Scientist: A tryptophan on one of the target's strands lies against the nanobody's framework. The protein is dihydrodipicolinate reductase from Pseudooceanicola marinus, possibly just one domain.

The target sequence is: MSLSHHTVPHGLCALACLAFLSPPAEASDTHTISNRNDFVALVAGAQLSALGVTMRIDGDGRIRGEMLGTGLSGRWHWRDDLFCRQLSWGDRRSKEECQTVTLISQTLRFTSDAGEGQSKDFWLRR

The starting nanobody is: QVQLQESGGGLVQAGGSLRLSCAASGTISSIYVMGWYRQAPGKERELVAGITNGGSANYADSVKSRFTISRDNAKNTVYLQMNSLKPEDTAVYYCAADDKDDIDYNYWGQGTQVTVSS

Folding the sequences together gives this model.
């Protein structure tokens, strides 16, 4: 049934919760970014990189970057504890999406649908 | 509509090598980028490597000199060659692919276990 030591105890919603039941013995570099000023301080001057996407997020509400060699632009604002943004690339536009932001070491995780949706990870590079 | 199937995981001694494969099937014309994430026990999932259709690759700093990602566009398959493996590389490795039309959406494999013994 379960494999003994490469299967962490997942509790009640192991895959869906992303809760990690083999916690580190001490603190991790994981925390949620809950306000605009902390978010801006984190991303200012940084390049965010993921599979096929690079972008920079400016404190004035602009997003600039590339998706697969196509120019990427957008706008963002902070609402409550969420990063809300709308993106354009080529002749396409996304809907506005409001996301929770979690810093994990040198990775920013954006989770769609106000934290209930899917996540996309970006490396922070300075 | 896209399915990703990983293979090649297993148990290996430190200093050894493994090659992971990920084959994509289904409506694959929507995929522009494929790559690998990993999740170690007690840690969050992290991006390991990614490669575009054009062959441009990116790597996490921790693996940059030891891992090589490549792709075979004819087979819609990406490979992760992992050399000089360390116990710290022990994790479930997940294949992922980015949708060209929905920047927030990824396709995910079910994962393959890599265990590096000391």
């Amino acid at each position: 049934m379960s494999l003994s030591h490469h299967t962490v105890p997942h509790g009640l919603c192991a895959l869906a919760c992303l809760a990690f039941l083999s916690p580190p013995a001490e603190a991790s570099d994981t925390h949620t970014i809950s306000n605009r000023n902390d978010f801006v301080a984190l991303v200012a001057g940084a390049q965010l990189s993921a599979l096929g996407v690079t972008m920079r997020i400016d404190g004035d509400g602009r997003i600039r970057g590339e998706m697969l060699g196509t120019g990427l632009s957008g706008r963002w604002h902070w609402r409550d504890d969420l990063f809300c943004r709308q993106l354009s690339w080529g002749d396409r536009r996304s809907k506005e999406e409001c996301q929770t932001v979690t810093l994990i070491s040198q990775t920013l995780r954006f989770t769609s649908d106000a934290g209930e949706g899917q996540s996309k990870d970006f490396w922070l590079r300075r | 509509q896209v399915q990703l199937q990983e293979s090649g995981g297993g148990l290996v001694q430190a200093g050894g090598s493994l090659r992971l494969s990920c084959a994509a099937s289904g409506t694959i014309s929507s995929i522009y980028v494929m790559g690998w994430y990993r999740q170690a026990p007690g840690k969050e999932r992290e991006l390991v490597a990614g490669i575009t259709n054009g062959g441009s690759a990116n790597y996490a700093d921790s693996v940059k000199s030891r891992f090589t990602i490549s792709r075979d566009n004819a087979k819609n398959t990406v490979y992760l060659q992992m050399n000089s493996l360390k116990p710290e590389d022990t994790a479930v490795y997940y294949c992922a692919a980015d949708d060209k039309d929905d920047i927030d959406y990824n396709y995910w494999g079910q994962g393959t276990q890599v265990t590096v013994s000391s």

Colleague: That is the target's Trp123, numbering each chain sequentially rather than by an antibody scheme. The site is mostly strands, mixing hydrophobic and charged side chains. All structures and outcomes here are model predictions, untested by experiment.

Scientist: What does D99S do in the binder's CDR3?

Colleague: The calculation disfavors it. Asp99 only grazes the target's Met67, and the serine mutant has no reliable pose, so the contacts don't explain the loss.

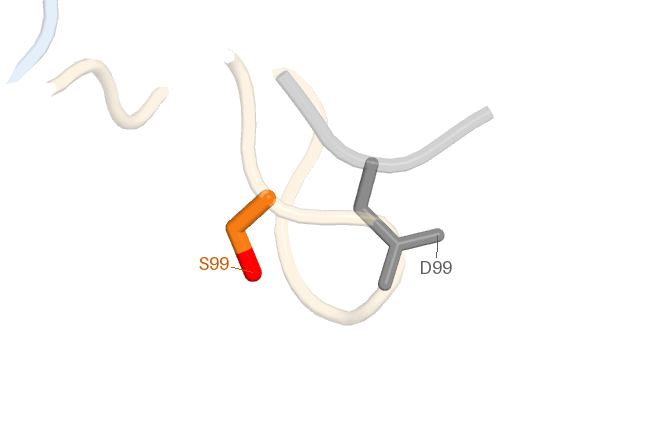
D99S, with the old side chain gray and the new orange; target residues, blue in other close-ups, are too distant to appear. These views use one predicted model apiece and draw its polar contacts as dashes; a bond that most other predictions lack is treated as absent in the text.

Scientist: And N58G, in CDR2?

Colleague: It is expected to be a weaker binder. Asn58 rests on the target's Trp123, and glycine has no side chain to offer. That may be the cause, though the mutant's pose is uncertain.

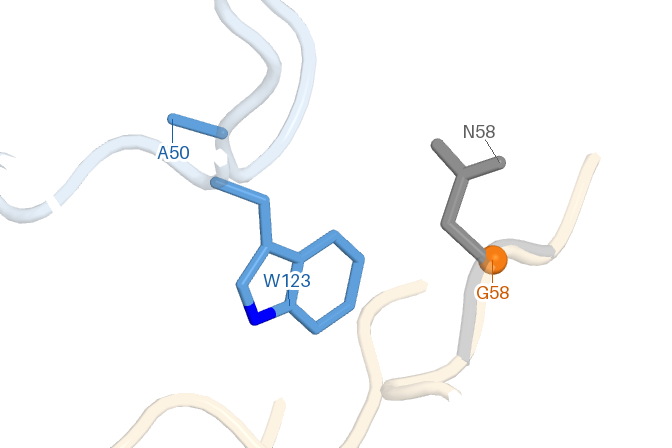
N58G laid onto the earlier pose, with target Ala50 and Trp123.

Scientist: What about T52I, in the same loop?

Colleague: The prediction is essentially unchanged. Threonine and isoleucine both just brush the target's Gly52, so the extra hydrophobic bulk seems to go unused.

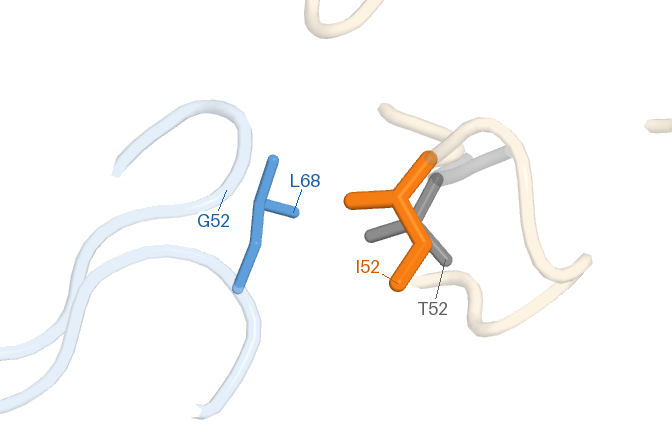
T52I beside target Gly52 and Leu68.

Scientist: And a charge there, T52E?

Colleague: The calculation is indifferent again. Glutamate skims the target's Gly52 and Leu68, while the binder's Leu47 loses a backbone hydrogen bond to Trp123. The starting design remains the current lead.

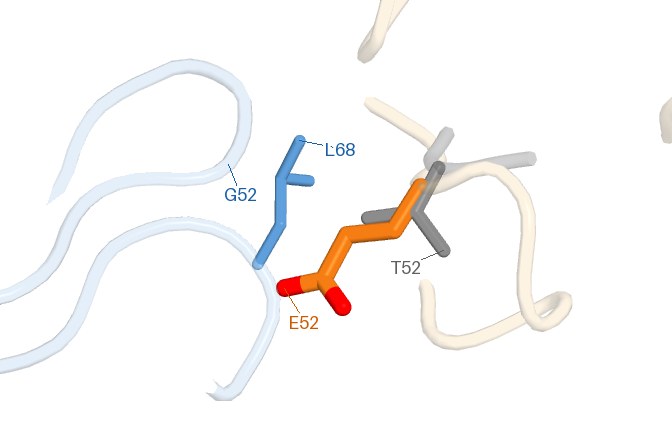
T52E beside target Gly52 and Leu68.

Scientist: How does N106V fare in CDR3?

Colleague: It is predicted to stabilize the complex and becomes the current lead. Asn106 hardly touches the target's Gln118, Ser119 and Lys120, whereas valine packs against Lys120 and makes a backbone hydrogen bond to Gln118. Its branched, strand-friendly shape may suit this neighboring strand. The binder's Trp108 also gains a hydrogen bond to Gln118, and its Tyr32 reaches the target's Met67.

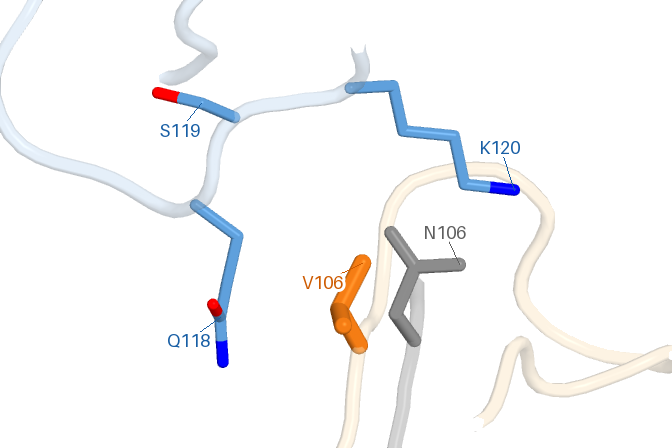
N106V with target Gln118, Ser119 and Lys120.

Scientist: What happens with I103V, also in CDR3?

Colleague: Predicted binding stays about level. Valine keeps isoleucine's packing on the target's Met67 and Trp89 and its backbone hydrogen bond to Lys120, so one carbon appears dispensable.

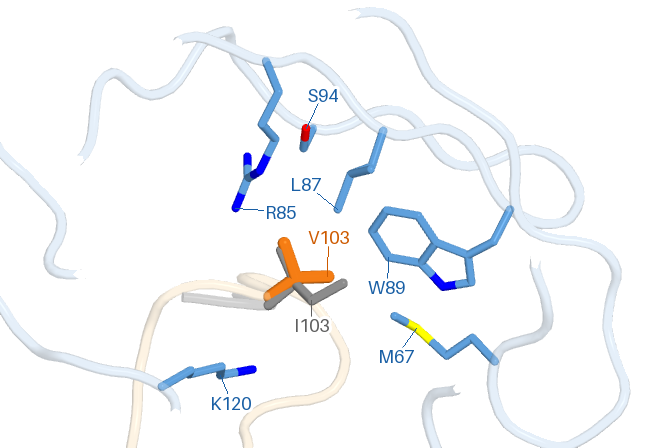
I103V with target residues including Met67, Trp89 and Lys120.

Scientist: And D101N, nearby?

Colleague: It is neither favored nor disfavored. The salt bridge to the target's Arg92 becomes a hydrogen bond, and the binder's Ile103 picks up target Leu87. A neutral polar partner seems enough for this arginine.

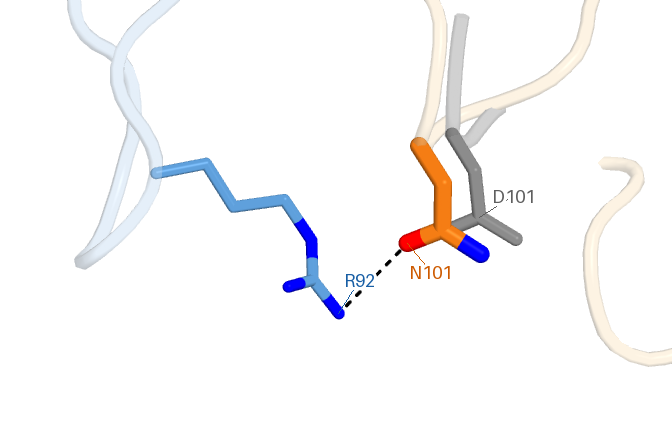
D101N with target Arg92.

Scientist: What does V106I do?

Colleague: The calculation sees little difference. Isoleucine, also branched and hydrophobic, makes the same contacts with the target's Gln118 and Lys120. The current lead keeps valine.

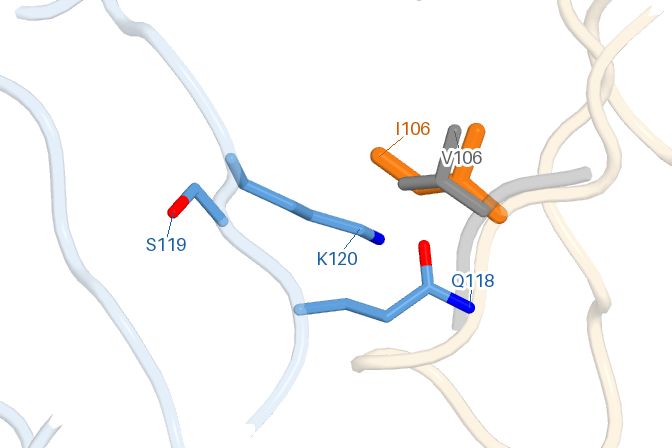
V106I with target Gln118, Ser119 and Lys120.

Scientist: What about D104S in CDR3?

Colleague: It is predicted to destabilize the complex. Asp104 forms a salt bridge with the target's Arg85 and a hydrogen bond with Gln99, despite the like charge of Glu97 nearby. Serine offers only a hydrogen bond to Arg85. The binder's Ile103 gains Leu87, but its Val106 slips off Lys120. The charge pair probably outweighs the repulsion.

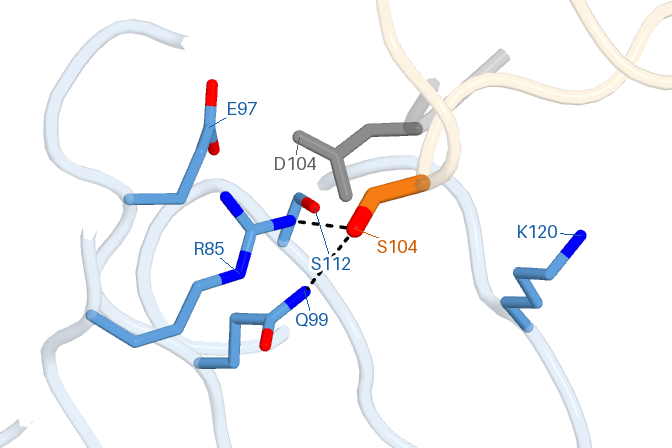
D104S with target residues including Arg85, Glu97 and Gln99.

Scientist: And its neighbor, Y105F?

Colleague: Expected binding is much the same. Tyrosine lies against the target's Gln118 and phenylalanine scarcely meets it, suggesting that the hydroxyl and this packing add little.

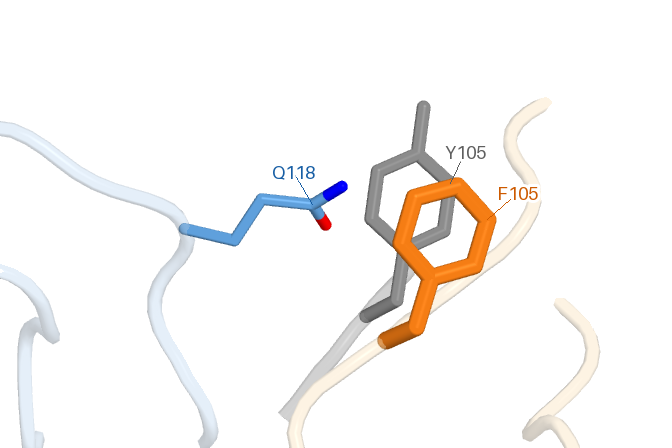
Y105F with target Gln118.

Scientist: How does D104H compare?

Colleague: This mutant is disfavored by the calculation. Histidine makes only glancing contacts, losing the bonds to the target's Arg85 and Gln99. The binder's Val106 also loses its packing on Lys120, and its Trp108 the bond to Gln118. As with serine, the missing carboxylate is the likely cause.

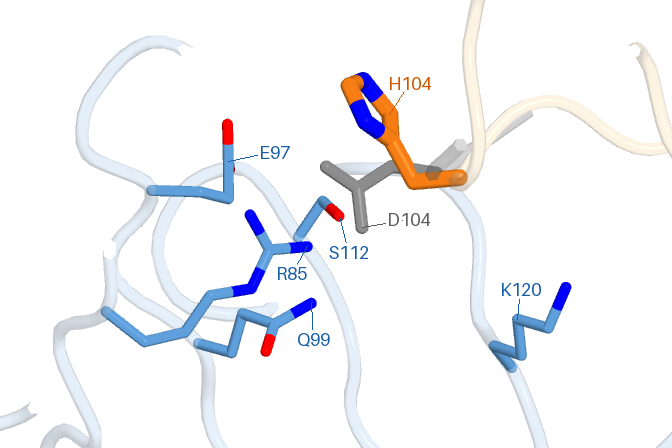
D104H with target residues including Arg85, Glu97 and Gln99.

Scientist: What does Y32A do in CDR1?

Colleague: It is expected to be a stronger binder, and the current lead is now N106V+Y32A. Tyrosine packs against the target's Met67 and Leu68, while alanine only brushes Leu68. Meanwhile, the binder's Ile103 gains contact with target Leu87. Removing the ring may give CDR3 room to settle.

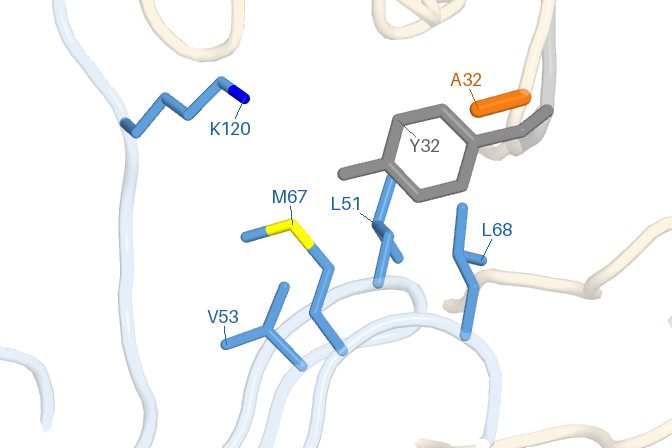
Y32A with target residues including Met67 and Leu68.

Scientist: And I103E?

Colleague: The calculation disfavors it. Glutamate gains a salt bridge to the target's Arg85 and keeps Trp89 and the backbone bond to Lys120, but gives up Met67 and Leu87. A charge presumably suits this hydrophobic patch poorly, even with a partner.

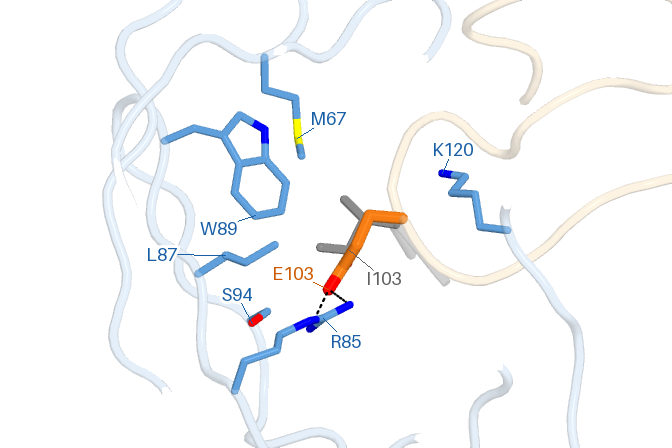
I103E with target residues including Met67, Arg85, Leu87 and Trp89.

Scientist: What about V33G, in CDR1?

Colleague: It is favored by the calculation and joins the current lead. Valine sits against the target's Leu51, whereas glycine barely meets Leu51 and Gly52. However, the binder's Ala32 and Asn53 now pack on target Leu68, and its Asp98 hydrogen-bonds to Leu51's backbone. Less bulk may let the loops approach more closely. That apparently outweighs the lost binder contacts from Ala60 to Trp123, Asp61 to Arg125 and Trp108 to Gln118.

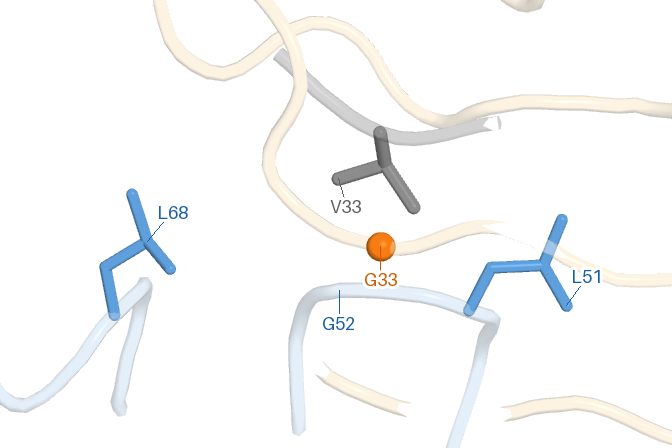
V33G with target Leu51, Gly52 and Leu68.

Scientist: How does I103M fare?

Colleague: Predicted stability hardly moves. Methionine keeps isoleucine's contacts and adds the target's Val53, while the binder's Asp98 loses its packing on Gly52. The patch seems to accept several hydrophobic shapes. Isoleucine stays.

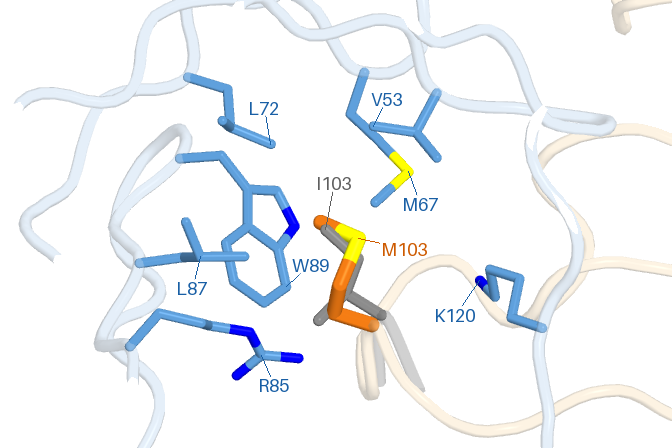
I103M with target residues including Val53, Met67, Leu87 and Trp89.

Scientist: And A32M?

Colleague: It is predicted to destabilize the complex. Methionine adds the target's Gly52 and Met67 to alanine's contact with Leu68. But the binder's Asp98 stops packing on Gly52 and Lys120, and its Ile103 leaves Trp89. As with tyrosine, bulk here seems to interfere with CDR3.

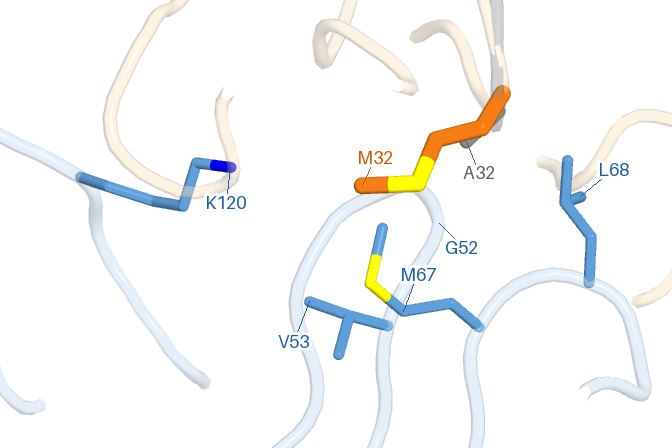
A32M with target residues including Gly52, Met67 and Leu68.

Scientist: What does N53S do in CDR2?

Colleague: The calculation treats it as roughly neutral. Asparagine packs against the target's Leu68 and serine just grazes it, so that contact appears to matter little. Asparagine stays.

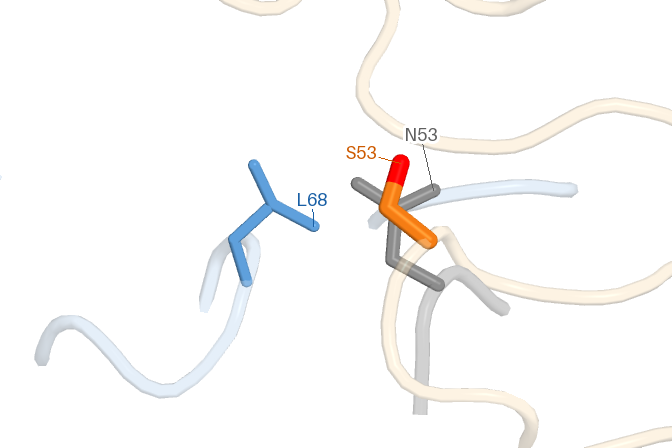
N53S with target Leu68.

Scientist: Which design is best overall?

Colleague: Y32A+V33G+N106V, which is expected to be a far stronger binder than the start and has a confidently modelled interface.

Its sequence is: QVQLQESGGGLVQAGGSLRLSCAASGTISSIAGMGWYRQAPGKERELVAGITNGGSANYADSVKSRFTISRDNAKNTVYLQMNSLKPEDTAVYYCAADDKDDIDYVYWGQGTQVTVSS

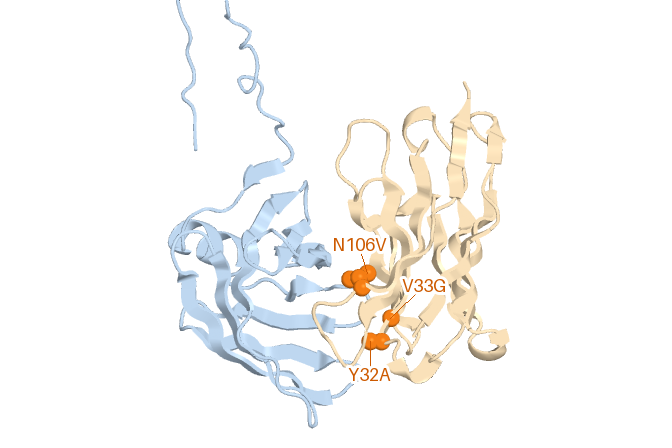
The final complex, target pale blue and binder pale orange, with side chains that differ from the start as orange spheres.

Scientist: So what does this target want from a binder?

Colleague: The predictions favor a CDR3 that matches the site's mixed chemistry. Binder position 103 wants a hydrophobic side chain against the target's Met67, Leu87 and Trp89. Position 104 wants aspartate facing Arg85 and Gln99, and 106 a branched hydrophobic residue against Lys120. Position 101 can meet Arg92 with either aspartate or asparagine. In CDR1, small residues at 32 and 33 are favored beside the target's Leu51 and Leu68.

The binder's Asp98 also pairs with target Lys120, its Glu44 pairs with Arg109, and its Leu47 packs on Trp123, though no mutation probes these positions. The predictions argue for keeping the binder's Asn58 and Asp99, and against bulk at 32, glutamate at 103 or loss of the carboxylate at 104.